# Reading a nanobody interface on a C40 peptidase

Our starting design is a nanobody set against a C40 family peptidase from Bacteroidota. Every structure and outcome here is computed by a prediction model, and real binding may differ.

Target sequence: MLNHRLLTFLESWYGTRYRYGGIDSTGIDCSAFVQSFLVTLYGVMLPRTSQEQFTQCRKIKKSALQEGDLVFFRTQRKKAVSHVGVYLRNNKFAHASTSSGVMISDLDESYYSARFAGAGRYRMENESSR

Starting nanobody: QVQLVESGGGLVQVGGSLRLSCVVSGSISRLLLIGWYRQAPGKRREMVADILGDSPPDYAGSVKGRFTISRDNAKKTSYLQMNNVKPEDTGVYYCRLASVGDYWGQGTQVTVSS

Backbone model:
């Protein structure tokens, strides 16, 4: 179940338009949104671009996704990662989409499933497993 | 202030259908998480279905293919269409809104009889 602090953050950004290179509420791009998400909710600093975020993350399997993990996509013909979002739960992820701005989408939707490039983790491992 | 009012509960025969409604009132600009939960006697409250943002709905495995959640943003209303109901669907059904706060309705009883 998503906590109140996370839902409040999502509500404040929801529908914010996409702007290449954008970093604020007047327009934000995919990797900047992910930066804002992780720093605000988890105190985690990320590289600026989606490719750097992908290169520097701890790679994880799609089946191991948890809240706050990053999901990466290749939305262009190039091999490079070109899009990123933050995993929430039940295959849902939040991202700044080029067509609709900040929104929540599903990894099982054909568009995102076909373009999935990998998953990564930046959050420090929780000691609660002991 | 935000208030949630459920309606549409009642007695329904096994295999029948019922439509629950939840009207949201008060000062709220967005319904980010809208859901339906249920609680049978002696059991924990469980998720039945929810919608997060504009993403496809999620369903509990026990209701997939039988129940459908939907919403009408203009009316600030959530719906749960219950088809082909079973005895195990008996319980109190609660709507939930988690946006500005975490709000629950008072619940509406659904009783499935043979």

Numbering runs sequentially along each chain, without an antibody scheme.

In the binder's CDR1, R30, L32 and L33 cover target L7, L10, E11 and Y14. In CDR2, L52 rests against target L2 and I104, and D54 hydrogen-bonds to target Y14. Binder D50 forms a salt bridge with target R89, while binder D58 pairs with target R89 and K92. In CDR3, the backbone of V100 hydrogen-bonds to target H4.

Each trial changes the baseline, meaning the best design so far.

## The middle of CDR2

Problem: Binder G53 grazes target Y14 and I104. What does G53P do?

Solution: Predicted binding is much weaker, and the binder can no longer be placed reliably. Proline may forbid a loop shape that glycine allows.

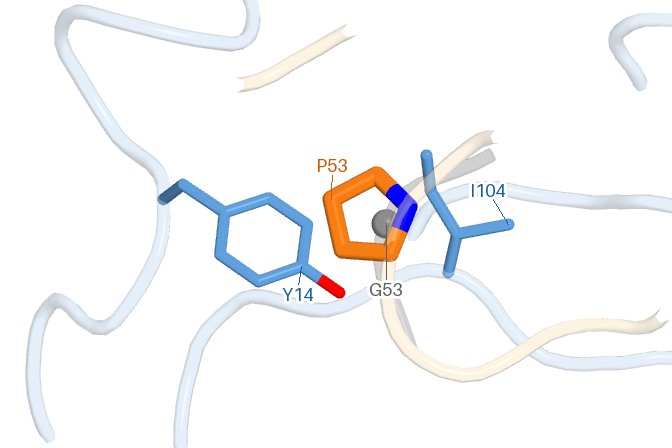
G53P near target Y14 and I104, with the old side chain gray, the new one orange and target residues blue. The close-ups each come from a single predicted structure, whose polar contacts are dashed; only those that persist from model to model count as bonds in the text.

Problem: Can a charge replace the binder's leucine, as in L52E?

Solution: The change is predicted to weaken binding greatly, leaving no trustworthy pose. Leucine lies against target L2 and I104, a greasy surface that probably cannot repay a carboxylate for shedding its water.

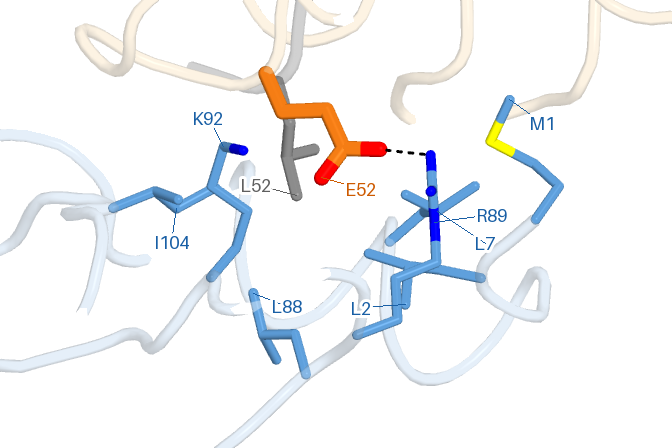
L52E among target M1, L2, L7, L88, R89, K92 and I104.

Problem: What if D50T trades a binder acid for a small, neutral side chain?

Solution: Predicted affinity is lower. Threonine makes no lasting target contact, so the lost salt bridge to target R89 is the likely cost.

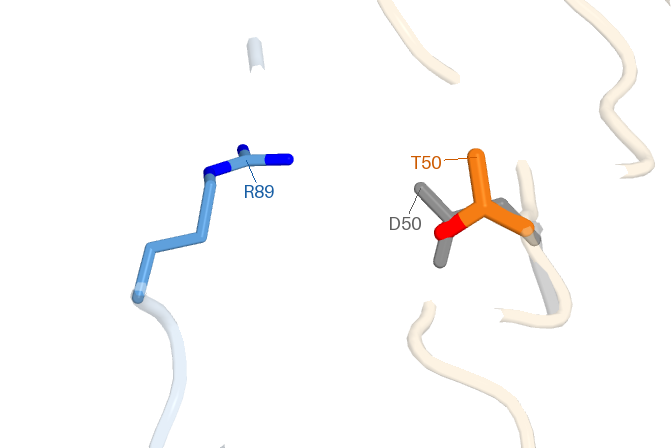
D50T beside target R89.

## CDR3 and CDR1 along the target helix

Problem: How does V100D, an acid in CDR3, fare?

Solution: Predicted binding is stronger, and V100D enters the baseline. The backbone bond to target H4 goes, and the aspartate only brushes target H4 and E11. Binder S29 gains a hydrogen bond to target E11, while binder R30 loses one to target Y14's backbone. The benefit may be indirect.

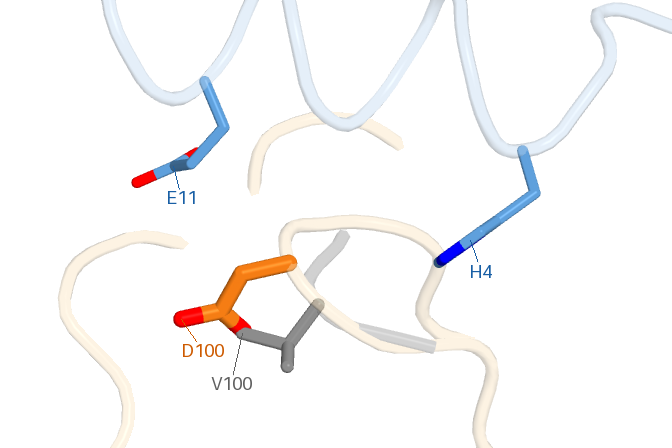
V100D near target H4 and E11.

Problem: Binder L33 sits against target L7. What follows from L33M?

Solution: This design is predicted to bind more weakly. Methionine hardly meets target L7, and binder S29 and D54 lose their hydrogen bonds, although binder D102 gains one to target H4. Branched leucine may seat the loop better.

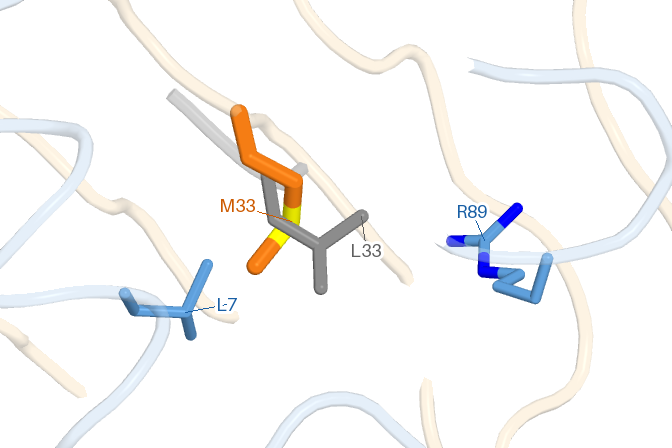
L33M with target L7 and R89.

Problem: Binder S29 now hydrogen-bonds to target E11. What about S29K?

Solution: Predicted affinity is higher, so we carry S29K forward. Lysine gives up that bond and only skims target E11, but binder S99 and D100 now settle against this glutamate. Longer-range attraction between opposite charges may help.

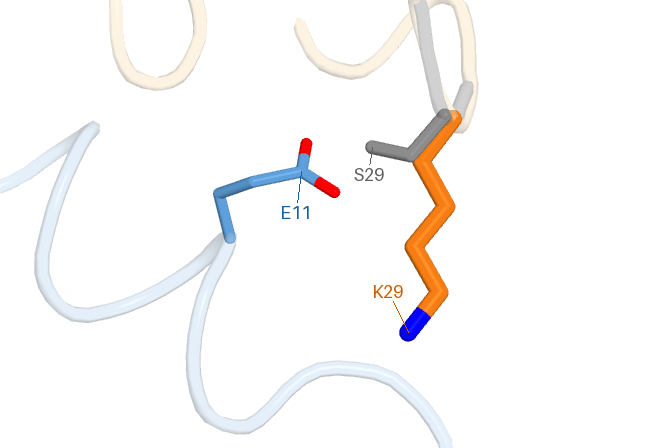
S29K beside target E11.

Problem: Does adding a hydroxyl to the binder with A98S matter?

Solution: Predicted binding is about the same, and the baseline stays. Both side chains scarcely reach target L7. Binder D58 loses its salt bridge to target R89 without evident cost.

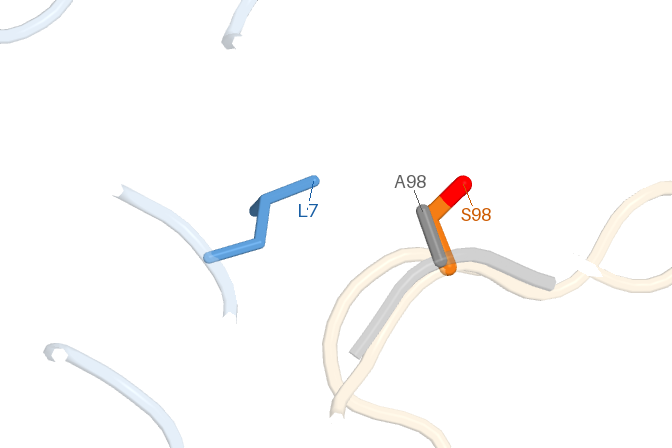
A98S near target L7.

Problem: What happens when R30K swaps one positive binder residue for another?

Solution: Predicted affinity is far lower. In this baseline, arginine lies against target E11 and Y14 and forms a salt bridge with the glutamate. Lysine merely grazes target Y14 and G15, and binder D54 loses its bonds to target Y14. New CDR3 contacts apparently cannot replace what arginine's broad, flat tip provides.

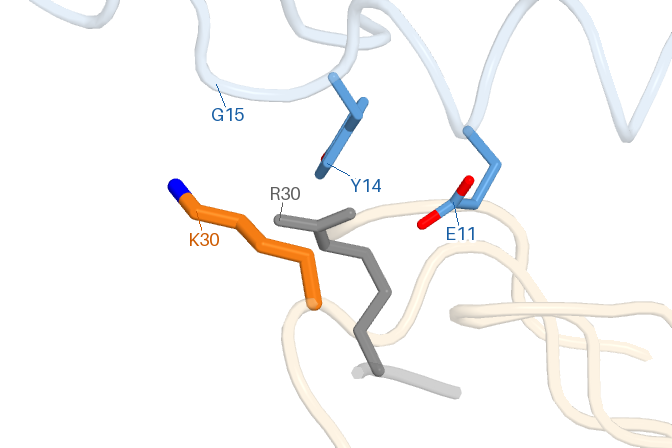
R30K with target E11, Y14 and G15.

## CDR2 against the target strands

Problem: D50N keeps the binder side chain's shape but removes its charge. What do you expect?

Solution: The design is predicted to bind much more weakly, with no dependable pose. This again suggests that pairing with target R89 matters, though the contacts do not explain why asparagine fares worse than threonine.

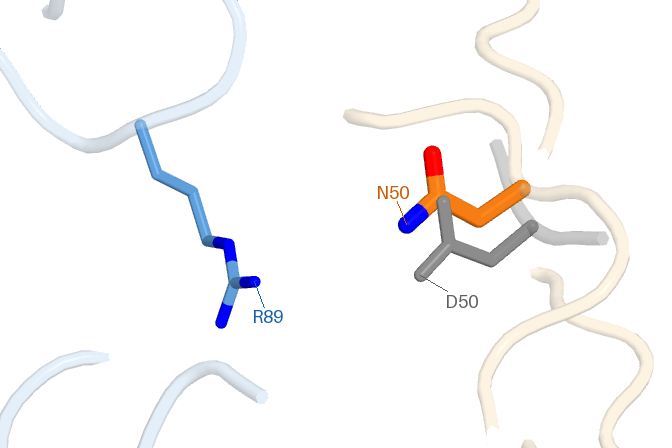
D50N beside target R89.

Problem: Binder S55 touches target K92 and I104. How does S55D fare there?

Solution: Predicted binding is far weaker. Aspartate touches the same residues without forming a salt bridge. The pose shifts, parting binder R30 from target E11 and binder L33 from target L7. Repulsion from nearby target D106, or simply extra bulk, may be responsible.

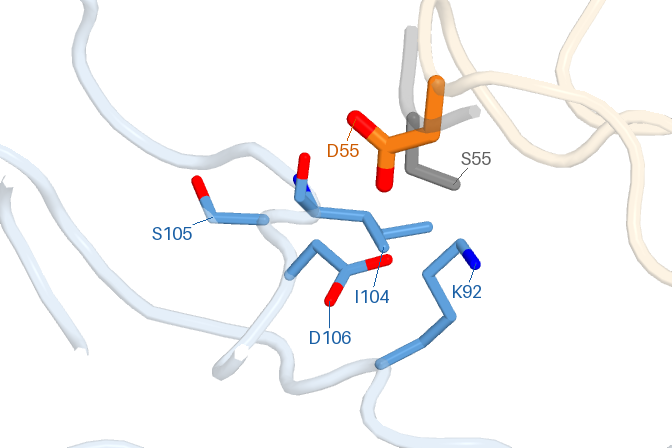
S55D with target K92, I104, S105 and D106.

Problem: What does moving a side-chain branch in the binder, L52I, do?

Solution: It is predicted to weaken binding sharply. Isoleucine keeps target I104 but loses target L2, and CDR1 gives up contacts with target L7 and E11, despite gains in CDR3. The site seems to need leucine's shape as well as its hydrophobicity.

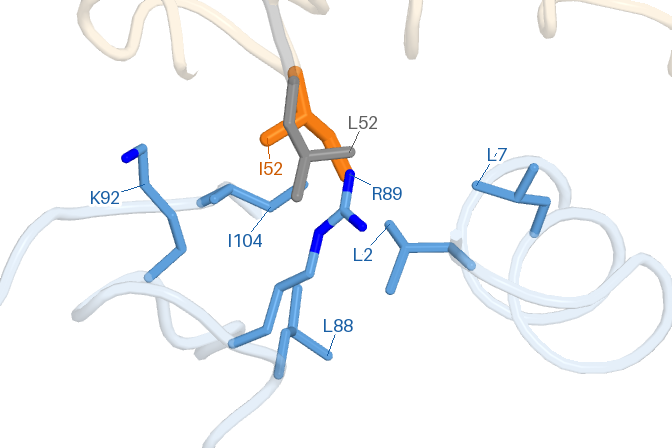
L52I among target L2, L7, L88, R89, K92 and I104.

Problem: Suppose D58Q turns this binder acid into an amide. What then?

Solution: Predicted affinity is much lower. Glutamine retains the hydrogen bond to target N90, but both salt bridges, to target R89 and K92, disappear. Charge is probably what this basic patch rewards.

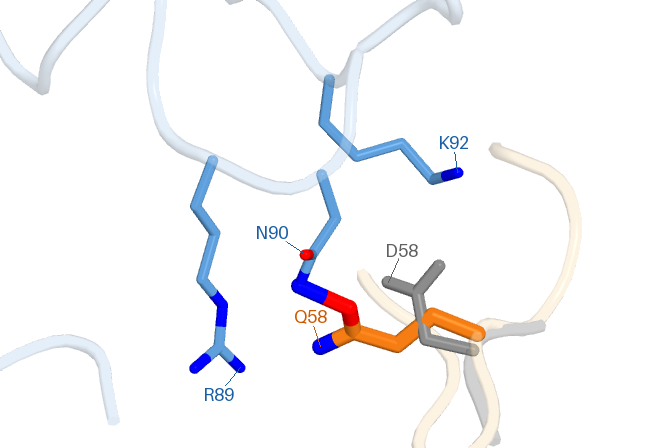
D58Q with target R89, N90 and K92.

## The CDR3 loop

Problem: The backbone of binder S99 hydrogen-bonds to that of target T8. What comes of S99P?

Solution: Predicted binding is much weaker. Proline presses against target L7, T8 and E11, but the backbone bond is gone, plausibly because proline has no amide hydrogen to donate. Several CDR2 contacts go too.

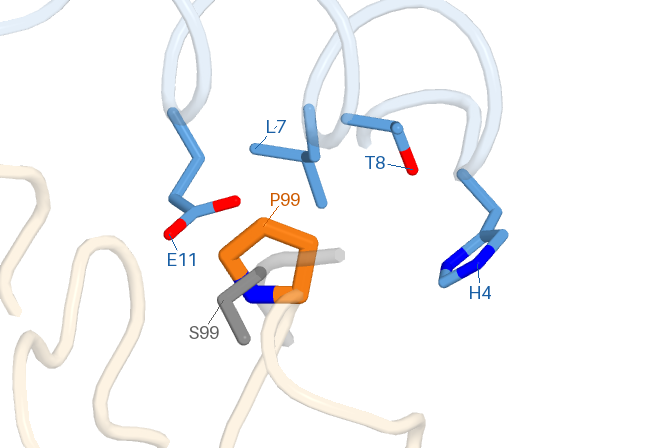
S99P with target H4, L7, T8 and E11.

Problem: Binder D100 now leans on target E11. What if D100A trims it?

Solution: Predicted affinity is essentially unchanged, and the baseline keeps aspartate. Alanine's backbone bonds to target H4 and E11, perhaps offsetting the lost salt bridge between binder R30 and target E11.

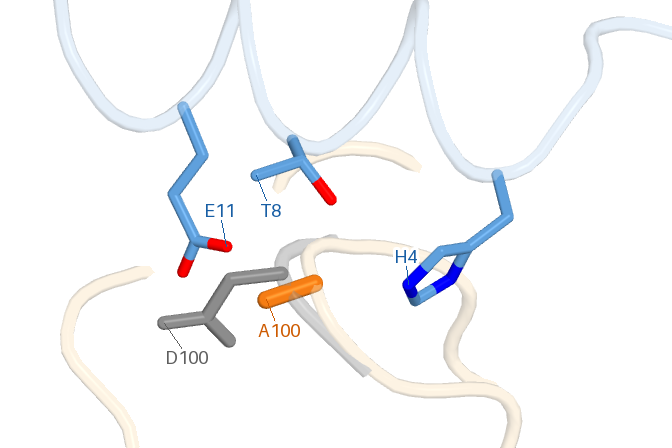
D100A near target H4, T8 and E11.

Problem: And what about a small polar residue there, D100S?

Solution: Predicted binding stays level, so the baseline stands. Serine makes the same trade as alanine and adds a side-chain bond to target E11. The earlier gain may therefore owe more to removing valine than to adding charge.

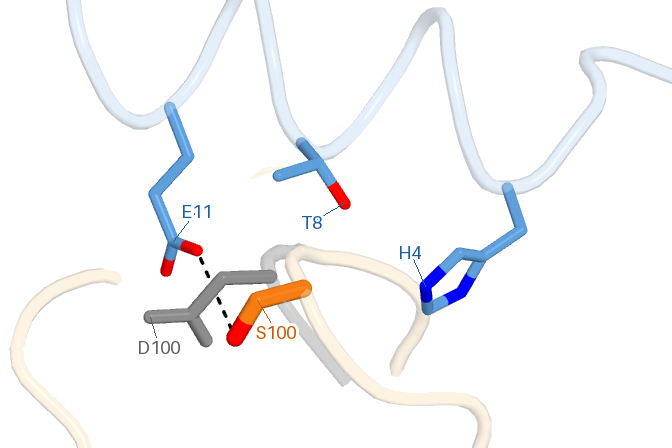
D100S near target H4, T8 and E11.

Problem: Binder G101 is only just in reach of target H4. What does G101T bring?

Solution: The change is predicted to strengthen binding and joins the baseline. Threonine itself still hardly meets the target. However, binder S99 gains hydrogen bonds to target H4 and E11, and binder L52 reaches target K92, while binder R30 lets go of target E11. Threonine may act by restricting the loop's shape.

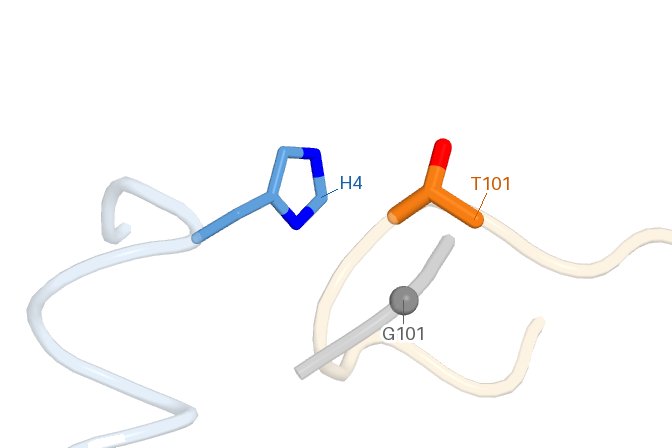
G101T near target H4, with the old binder laid onto the new pose.

## Polar positions in CDR2

Problem: How does a large aromatic residue fare in the binder, with D50Y?

Solution: Predicted affinity is lower. Tyrosine hydrogen-bonds to target N90, but target R89 loses its salt bridges to both binder positions 50 and 58. A neutral bond seems poor compensation.

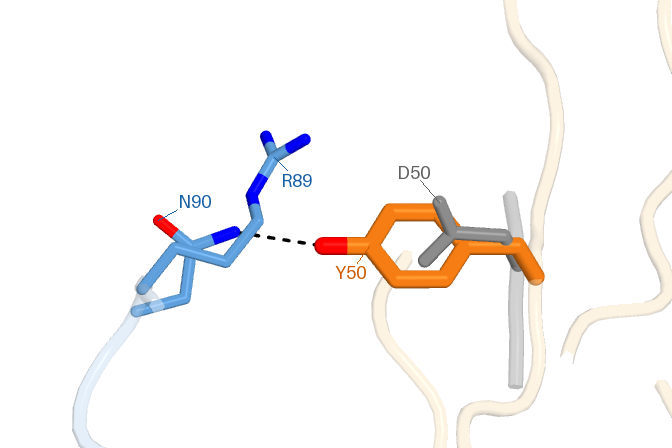
D50Y with target R89 and N90.

Problem: What does a longer, uncharged binder side chain do in S55Q?

Solution: This design is predicted to bind more weakly. Glutamine keeps serine's contacts, reaches target S105 and bonds to the backbone of target I104. Yet binder P56 loses its hold on target K92 and D106. As with aspartate, a larger residue may disturb the surrounding fit.

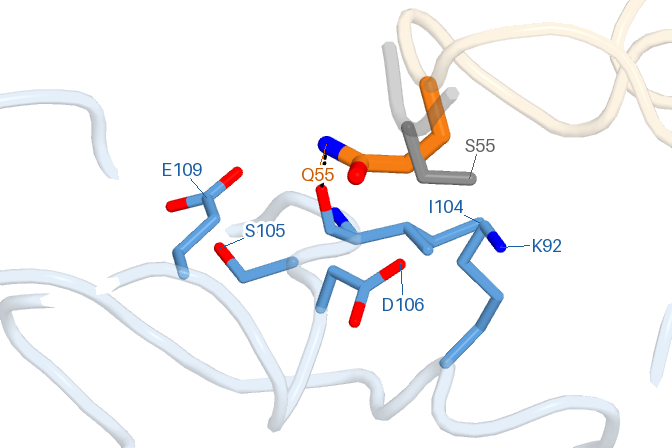
S55Q with target K92, I104, S105, D106 and E109.

## The whole interface

The best design carries S29K, V100D and G101T. Its interface is modelled with confidence, and it is predicted to bind far more tightly than the start.

Final nanobody: QVQLVESGGGLVQVGGSLRLSCVVSGSIKRLLLIGWYRQAPGKRREMVADILGDSPPDYAGSVKGRFTISRDNAKKTSYLQMNNVKPEDTGVYYCRLASDTDYWGQGTQVTVSS

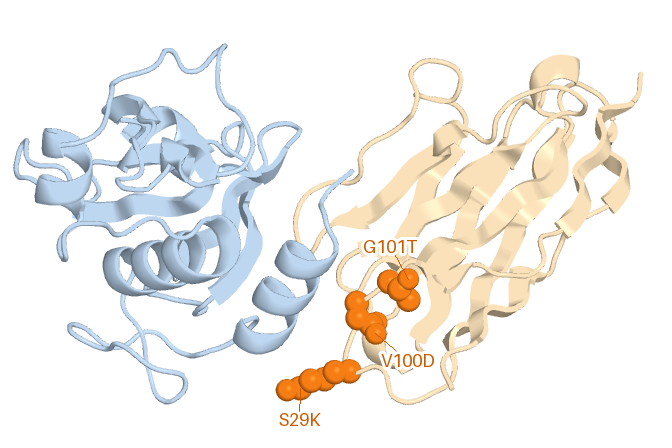
The final complex, with the target pale blue, the binder pale orange and side chains that differ from the start as orange spheres.

What does this target want? In the binder's CDR2, the predictions favor aspartates at 50 and 58 facing the basic patch of target R89 and K92, and leucine at 52 against target L2 and I104. They also favor glycine at 53 and a small serine at 55, flanking binder D54 as it bonds to target Y14.

Along the target helix, the favored binder keeps R30 on target Y14, L32 and L33 on the hydrophobic surface, and S99 free to hydrogen-bond. Lysine at 29 and threonine at 101 seem to help indirectly, while position 100 accepts aspartate, alanine or serine.

The predictions argue against neutralizing binder D50 or D58, charging position 52, enlarging 55, or placing proline at 53 or 99. Even the mild-looking swaps R30K, L33M and L52I lower predicted affinity, so match side-chain shape as well as chemistry.